# Mutating a minibinder against a bacterial DUF4263 protein

The target was a bacterial DUF4263 domain-containing protein.

Target sequence: MFRKIHENTELSSIISQCCSENNIEVCLSEGLENCSDDRLLILKPDNYYSSRNMQNPPPAIDCIILVKCSSNESYNIYLIELKDIKSPQGFNKANIVAKFKTVIDDFLSNRFKDIFLKESYCNFNCYFISNPYGFKDMTQSEYDKKIHDEGLKLDYFNSIKPFKFNGKVSFIQSRLPNPMISEC

Starting binder: SELERKRAEKLAKLRSYFAKQRARMIAKGDSDEELAELDAELAEDEREINESYDELMRDASIERGDQ

In silico complex, binder last:
């Protein structure tokens, strides 16, 4: 997969060294930071759609992170939307869902299907990374319980329509900044 | 099964969220039409969750050789 991405002019132009927006990032474990370039790849699909001469470019998520699993010829895939905002008033369910759908249905499953659908995947994850409520010193589990008990808008994202990709299913998972991803 | 437990958990969380929103809307004096729209949104979301887990359960049954 990674060789085909590097050889594809459209995909190689959107490779990134990090997945970040303003003060929010996805962190990499030490094992991934020290691995060779053939185990980790980060793509910016929003840059793909914004760089094309389209009349009405669809919205897209910020990052695709691909991790090649060391024990087999399979991958973990992470779809990442970063939102560095200070309140939940800016959240629009339809817009956020549309960003994930664009990348799943058009980018991964249509435009570049010969690259992404020819592979085996262990895990498929959709992350929405934000802290609009300003909670501090809290584990992800404590955060999940608090948003659920208080009926906050981001708890709904954990329960909305699941996405399917290559026989795997993921809900949008609301994560506190800055989550870490690890080797597999 | 583990898939049935996960489906029940997701549906319970979804229903809890909508119950809280419904109570807030009633307290604000929102219309019967607005409440009906909320209830329709819940029903749509429930249907989508159930369809997704039905598909997962069929796939798991095929892998085990269950017919």
């Amino acid at each position: 997969m990674f060789r085909k991405i590097h050889e594809n002019t459209e995909l190689s132009s959107i490779i990134s060294q990090c997945c970040s927006e303003n003060n929010i990032e996805v962190c990499l474990s030490e094992g991934l930071e020290n691995c060779s370039d053939d185990r980790l790849l980060i793509l910016k699909p929003d840059n793909y759609y914004s760089s094309r001469n389209m009349q009405n470019p669809p919205p897209a998520i910020d990052c695709i992170i691909l991790v090649k699993c060391s024990s087999n010829e399979s991958y973990n895939i992470y779809l990442i939307e970063l939102k560095d905002i200070k309140s939940p008033q800016g959240f629009n369910k339809a817009n956020i869902v549309a960003k994930f759908k664009t990348v799943i249905d058009d980018f991964l499953s249509n435009r570049f299907k010969d690259i992404f659908l020819k592979e085996s995947y262990c895990n498929f994850n959709c992350y929405f990374i934000s802290n609009p409520y300003g909670f501090k010193d809290m584990t992800q589990s404590e955060y999940d319980k608090k948003i659920h008990d208080e009926g906050l808008k981001l708890d709904y994202f954990n329960s909305i329509k699941p996405f399917k990709f290559n026989g795997k299913v993921s809900f949008i998972q609301s994560r506190l900044p800055n989550p870490m991803i690890s080797e597999c | 099964s583990e898939l049935e437990r996960k489906r029940a958990e997701k549906l319970a969380k979804l229903r809890s969220y909508f119950a809280k929103q419904r109570a807030r809307m009633i307290a604000k004096g929102d219309s019967d039409e607005e409440l009906a729209e909320l209830d329709a949104e819940l029903a749509e979301d429930e249907r989508e969750i159930n369809e997704s887990y039905d598909e997962l359960m069929r796939d798991a049954s095929i892998e085990r050789g269950d017919q």

All structures and binding changes described here were computed, and none was checked by experiment.

## 1. I49L/L56D

Both swaps lay in binder helix 2, whose original contacts were unknown because the starting design could not be docked reliably. Predicted affinity increased greatly, and this mutant became the baseline. D56 formed a salt bridge with target K161, while L49 made no consistent contact. Charge pairing plausibly helped, but the two swaps' effects could not be separated.

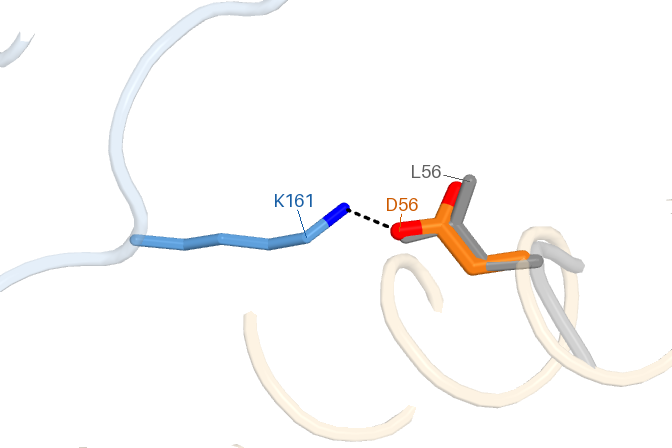
L56D near target K161, with the old binder overlaid on the new pose (old side chain gray, new orange, target residues blue). These views use one predicted model apiece and draw its polar contacts as dashes; the text counts only contacts that most of the models share.

## 2. E41Q/L49I

In binder helix 2, E41 had a salt bridge to target K93, and L49 had no regular partner. The mutant was much less likely to bind, by the model, and was discarded. No dependable binding mode emerged. Losing the charge, restoring isoleucine, or both could have been responsible.

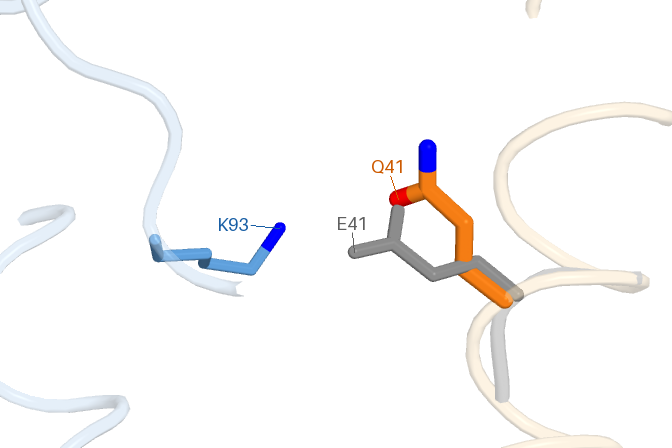
E41Q near target K93, with the mutant overlaid on the baseline pose.

## 3. K6Q/K10L

In binder helix 1, K6 had no lasting contact, whereas K10 lay against target I160 and hydrogen-bonded to the backbone of N158 and I160. Computed binding went up, and both swaps joined the baseline. Q6 stayed free, and L10 rested on target I160 and K161. Nonpolar packing may have outweighed the lost hydrogen bonds, although K6Q could also have contributed.

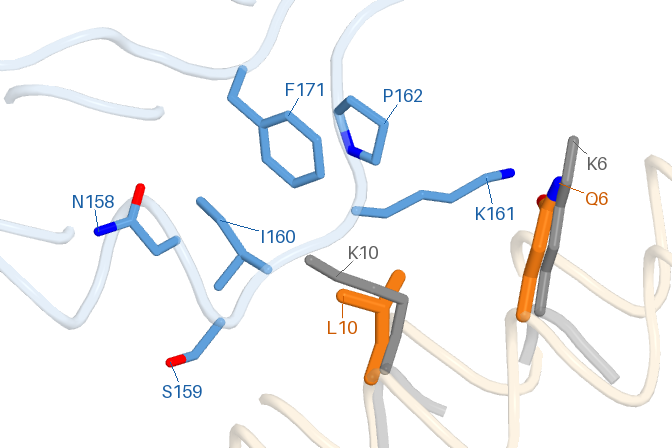
K6Q/K10L, with target N158 through P162 and F171.

## 4. Y17N/R24H

Y17 in binder helix 1 touched target K153, D155 and Y156, hydrogen-bonding to the K153 backbone; binder R24 bonded to the backbone of target E150 and G151. The swaps were predicted to destabilize the complex severely and were dropped. In a shifted pose, N17 bonded to target D155 and S159 and touched Y156, while H24 leaned on target G151. Binder L10, Q21 and D45 each lost an interaction, suggesting that the shorter side chains disturbed the wider fit.

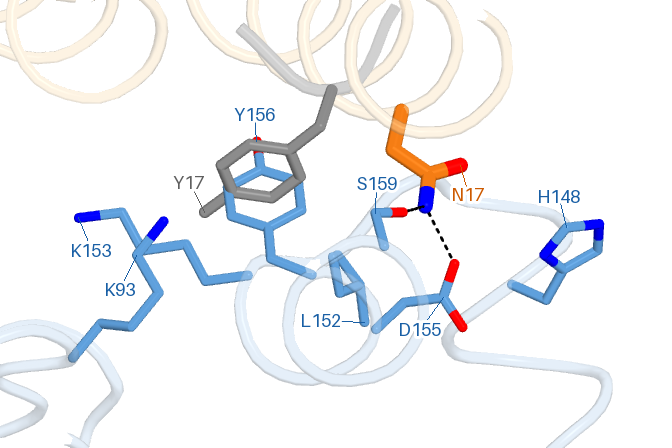
Y17N among target residues including K153, D155, Y156 and S159.

## 5. L49I

Binder L49 only grazed target K161. With isoleucine there, predicted affinity decreased sharply, so leucine stayed. The mutant had no reliable placement, which such a faint contact did not explain. Isoleucine branches nearer the backbone and favors helices less, so it may have unsettled helix 2. This swap could also have accounted for mutant 2.

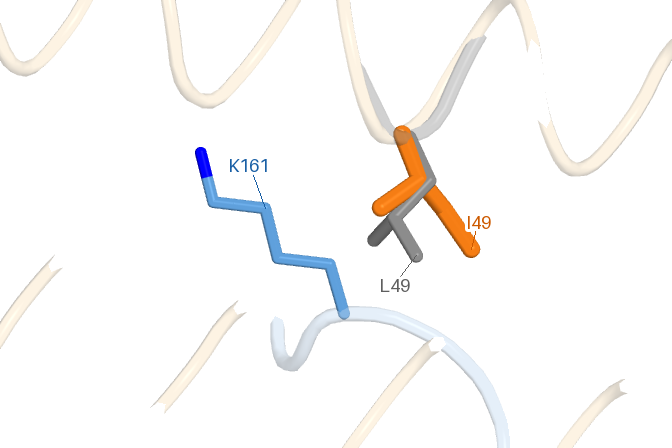
L49I near target K161, with the mutant overlaid on the baseline pose.

## 6. K13N/D56K

K13 in binder helix 1 rested on target S159, and binder D56 paired with target K161 and K164. Computed binding went down steeply, and neither swap was kept. N13 just brushed target N158, K56 found no stable partner, and binder S52 and Y53 lost interactions with K161. Repulsion between lysines was a likely cause, though it was not isolated.

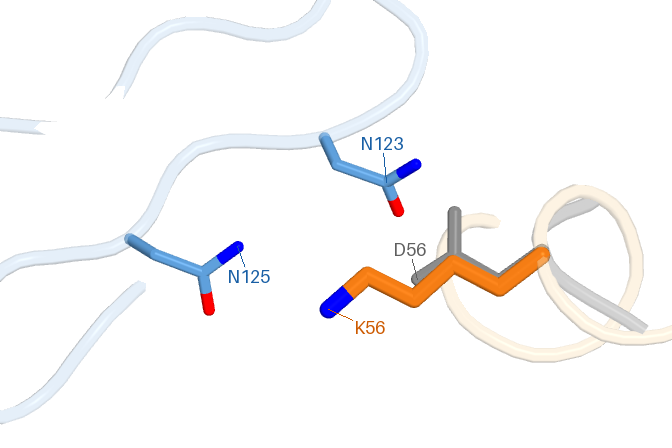
D56K with target N123 and N125, the old binder overlaid on the new pose.

## 7. L14Y

L14 in binder helix 1 lightly touched target Y156, S159 and I160. Tyrosine was predicted to be very harmful, and the baseline stood. The model could not settle on a complex, perhaps because the large ring lacked room.

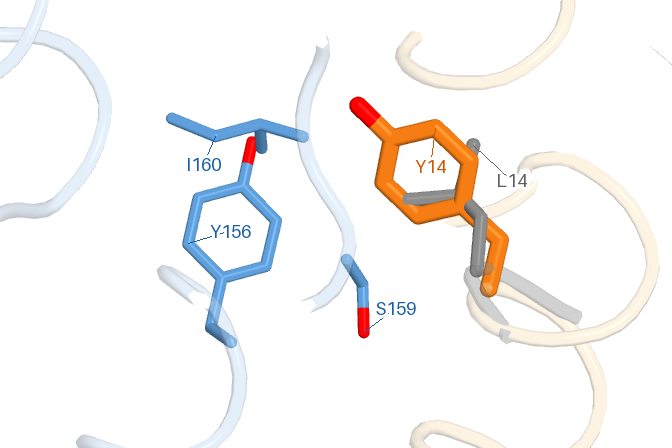
L14Y beside target Y156, S159 and I160.

## 8. Y17W/D45L

Binder Y17 lay across target K153, D155 and Y156, while D45 in binder helix 2 touched and hydrogen-bonded to Y156. By the model, this mutant was far less likely to bind, and it was set aside. Its position on the target was uncertain. Tryptophan's bulk or the loss of aspartate's polar group could each have mattered.

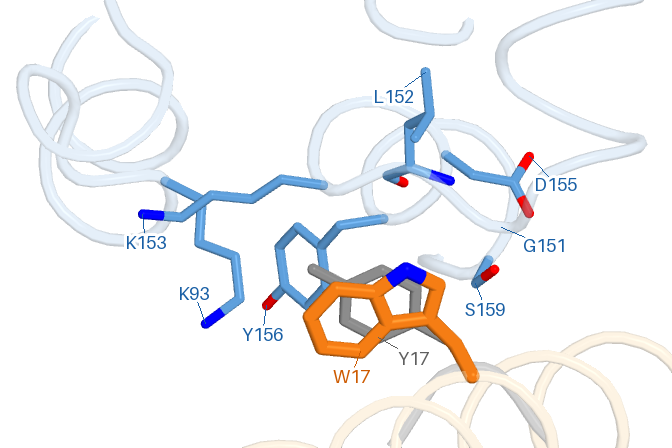
Y17W near target K153, D155 and Y156, with the mutant overlaid on the baseline pose.

## 9. L14F

This swap put phenylalanine where binder L14 skimmed target Y156, S159 and I160. Predicted affinity decreased greatly, and leucine remained. F14 pressed on target Y156 and I160, binder Y17 reached target G151, and binder D45 paired with target K93. However, L10 lost its packing on I160, and Y17 lost its K153 hydrogen bond and D155 contact. The ring probably displaced its neighbors, so new contacts came at a price.

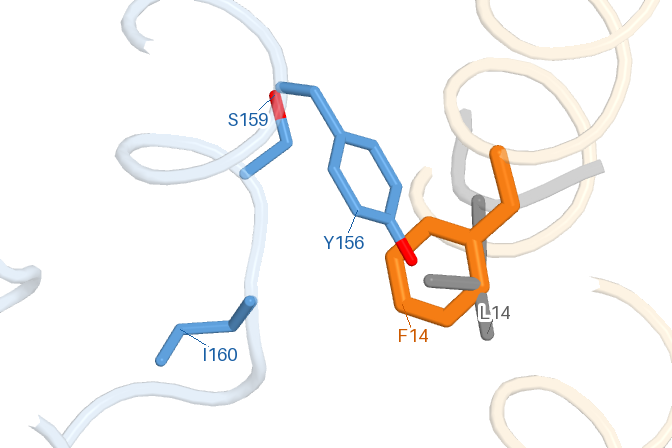
L14F beside target Y156, S159 and I160.

## 10. L10Q

Binder L10 sat against target I160 and K161. Computed binding went down with glutamine, which was not retained. The binder adopted a different pose, with Q10 touching target K168 and V169 and bonding to the V169 backbone. Together with mutant 3, this suggested that the I160 patch preferred a nonpolar partner.

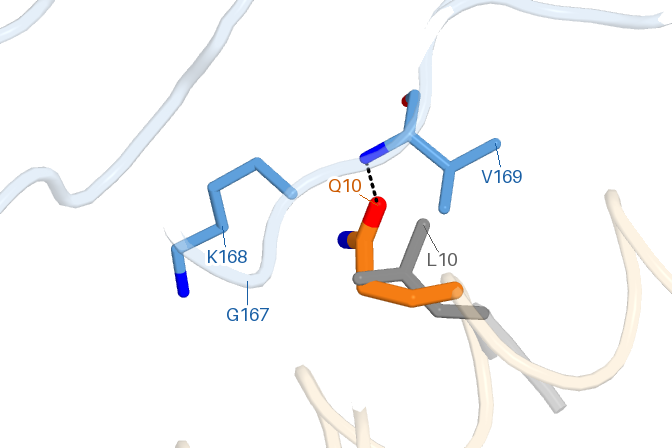
L10Q with target G167, K168 and V169, the old binder overlaid on the new pose.

## 11. Y17L

Binder Y17 contacted target K153, D155 and Y156, with a hydrogen bond to the K153 backbone. Leucine was predicted to stabilize the complex and entered the baseline. L17 nestled against target G151, D155 and Y156. Binder L10 and L14 gained packing on target S159, and L14 on Y156 too. In exchange, L10 left target K161, while Y156 lost its contact with binder F18 and its hydrogen bond with binder D45. A compact but still substantial nonpolar side chain apparently seated helix 1 better.

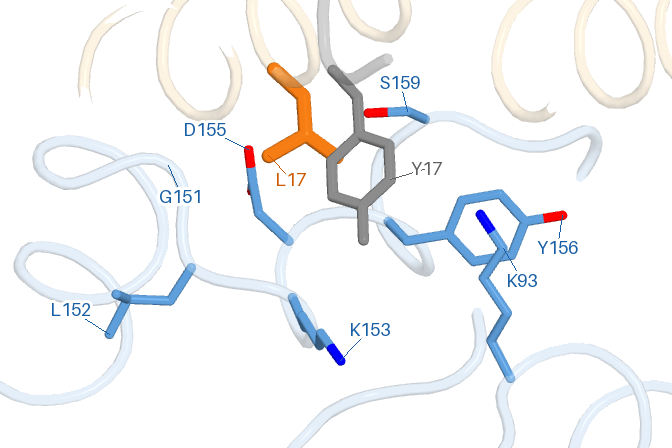
Y17L among target residues including G151, K153, D155 and Y156.

## 12. A43R/S52A

In binder helix 2, A43 had no consistent target partner, whereas S52 touched and hydrogen-bonded to target K161. The pair was predicted to be very harmful and was discarded. No trustworthy pose resulted. Removing the serine hydroxyl was a possible cause, though this mutant alone could not establish that.

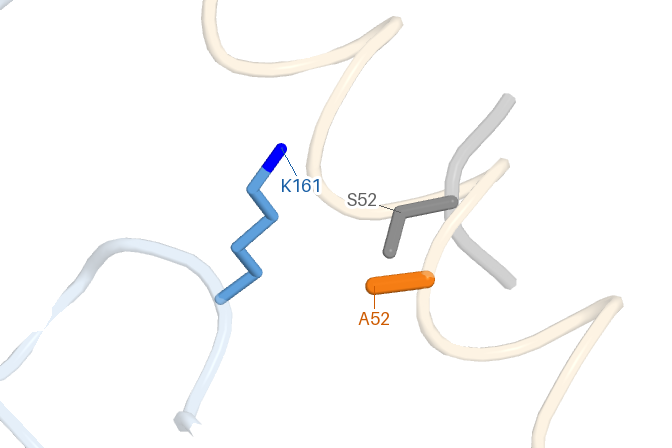
S52A beside target K161.

## 13. L14W/L17G

Binder L14 rested on target Y156 and S159, and binder L17 on target G151, D155 and Y156. Computed binding went far down, so both leucines stayed. In a different pose, W14 bonded to the target S159 backbone and touched S159, P162 and F171, while G17 scarcely reached S159. Bulk at 14 and a flexible gap at 17 may both have spoiled the fit.

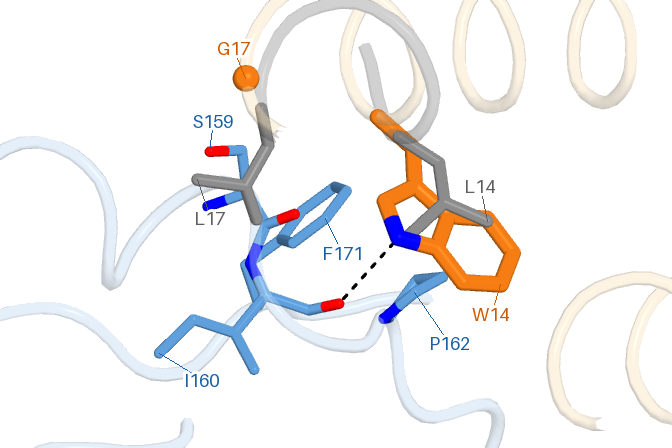
L14W/L17G with target S159, I160, P162 and F171, the old binder overlaid on the new pose.

## 14. A43R

Binder A43, which made no lasting target contact, was swapped alone. Arginine was predicted to be harmless but offered no clear gain, leaving the baseline unchanged. R43 also stayed clear of the target. By inference, S52A was the likelier source of the loss in mutant 12.

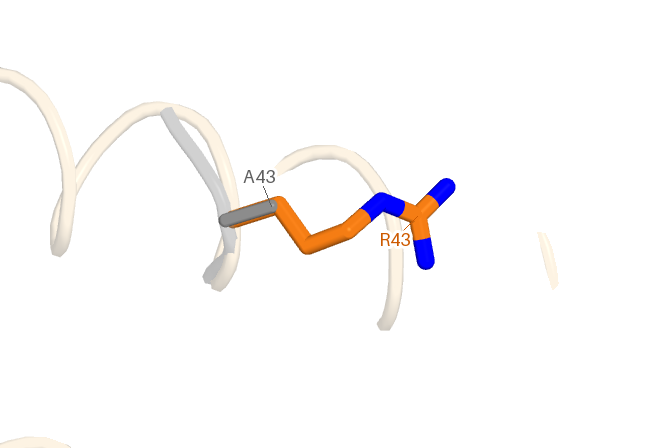
A43R, with no target residue near enough to draw.

## 15. K20N/D56E

K20 in binder helix 1 bonded to the target H148 backbone and touched G151; binder D56 paired with target K161 and K164. Predicted affinity decreased sharply, and the mutant was dropped. E56 kept both salt bridges, but N20 only grazed G151, and binder Q21 lost its hydrogen bond there. That pointed toward asparagine's shorter reach, without clearing D56E.

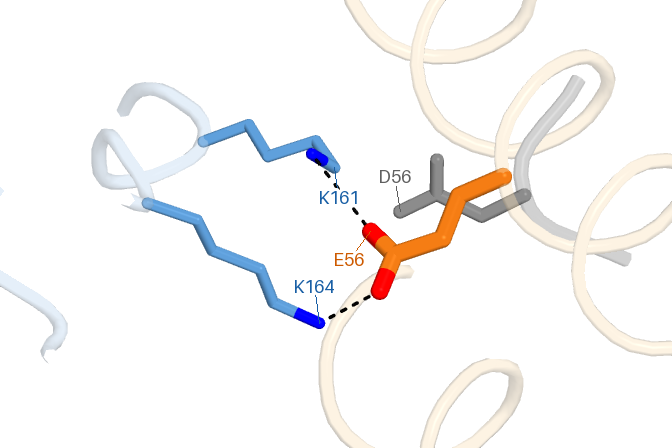
D56E beside target K161 and K164.

## 16. L10S/S52Q

Binder L10 covered target S159, I160 and F171, and binder S52 hydrogen-bonded to target K161. These swaps were predicted to destabilize the complex strongly and were not adopted. S10 made only glancing contact with target S159 through K161, as did Q52 with K161. Lost nonpolar packing and the lost hydrogen bond were both plausible causes.

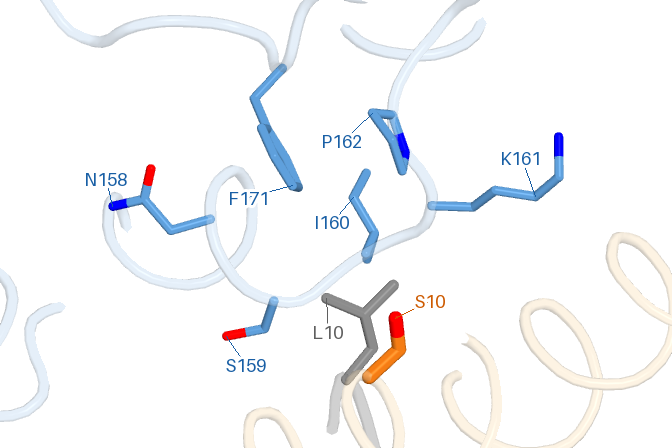
L10S with target N158 through P162 and F171.

## 17. L14T/L17A

Together, binder L14 and L17 covered target G151, D155, Y156 and S159. The model rated the mutant much less likely to bind, and the baseline held. No convincing complex formed, perhaps because the smaller side chains offered too little nonpolar surface.

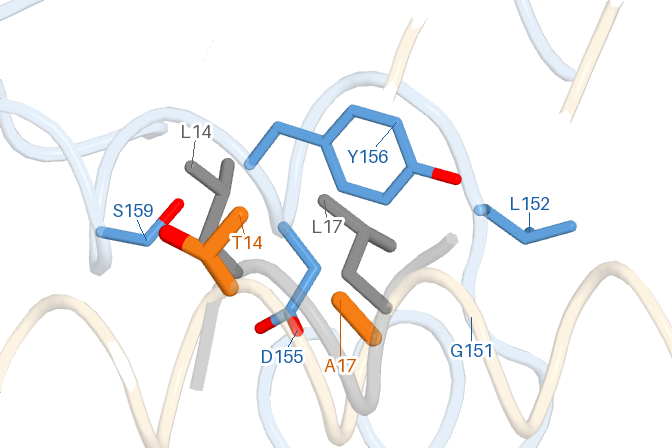
L14T/L17A with target G151, L152, D155, Y156 and S159.

## What the target wanted from a binder

The best design was mutant 11, carrying K6Q/K10L/Y17L/I49L/L56D. Its interface was confidently modelled, and its predicted affinity was far above that of the start.

Final binder: SELERQRAELLAKLRSLFAKQRARMIAKGDSDEELAELDAELAEDERELNESYDEDMRDASIERGDQ

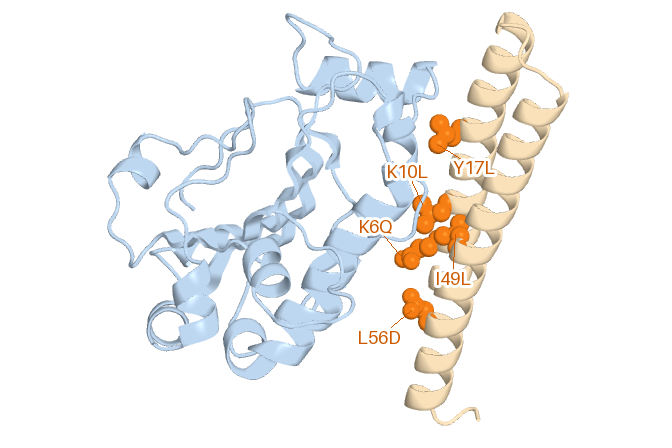
The final complex, with the target pale blue, the binder pale orange and side chains changed from the start as orange spheres.

On binder helix 1, the predictions favored leucines at 10, 14 and 17, covering target G151, D155, Y156, S159, I160 and F171, with binder K13 also touching S159. Beyond them, the long polar side chains of binder K20, Q21 and R24 bonded to the target backbone at H148, E150 and G151.

On binder helix 2, the favored design faced target lysines with acids: E41 and D45 met K93, and D56 met K161 and K164. Binder L49, S52 and Y53 surrounded K161, with leucine strongly preferred over isoleucine at 49 and a small hydrogen-bonding residue apparently suiting 52. Support for the polar positions came from modelled contacts and paired swaps, so it was less direct.

The predictions argued against aromatic rings at 14, polar residues at 10 and isoleucine at 49. More tentatively, they disfavored very small or very bulky residues at 17, shorter side chains at 20 and 24, and positive charge at 56.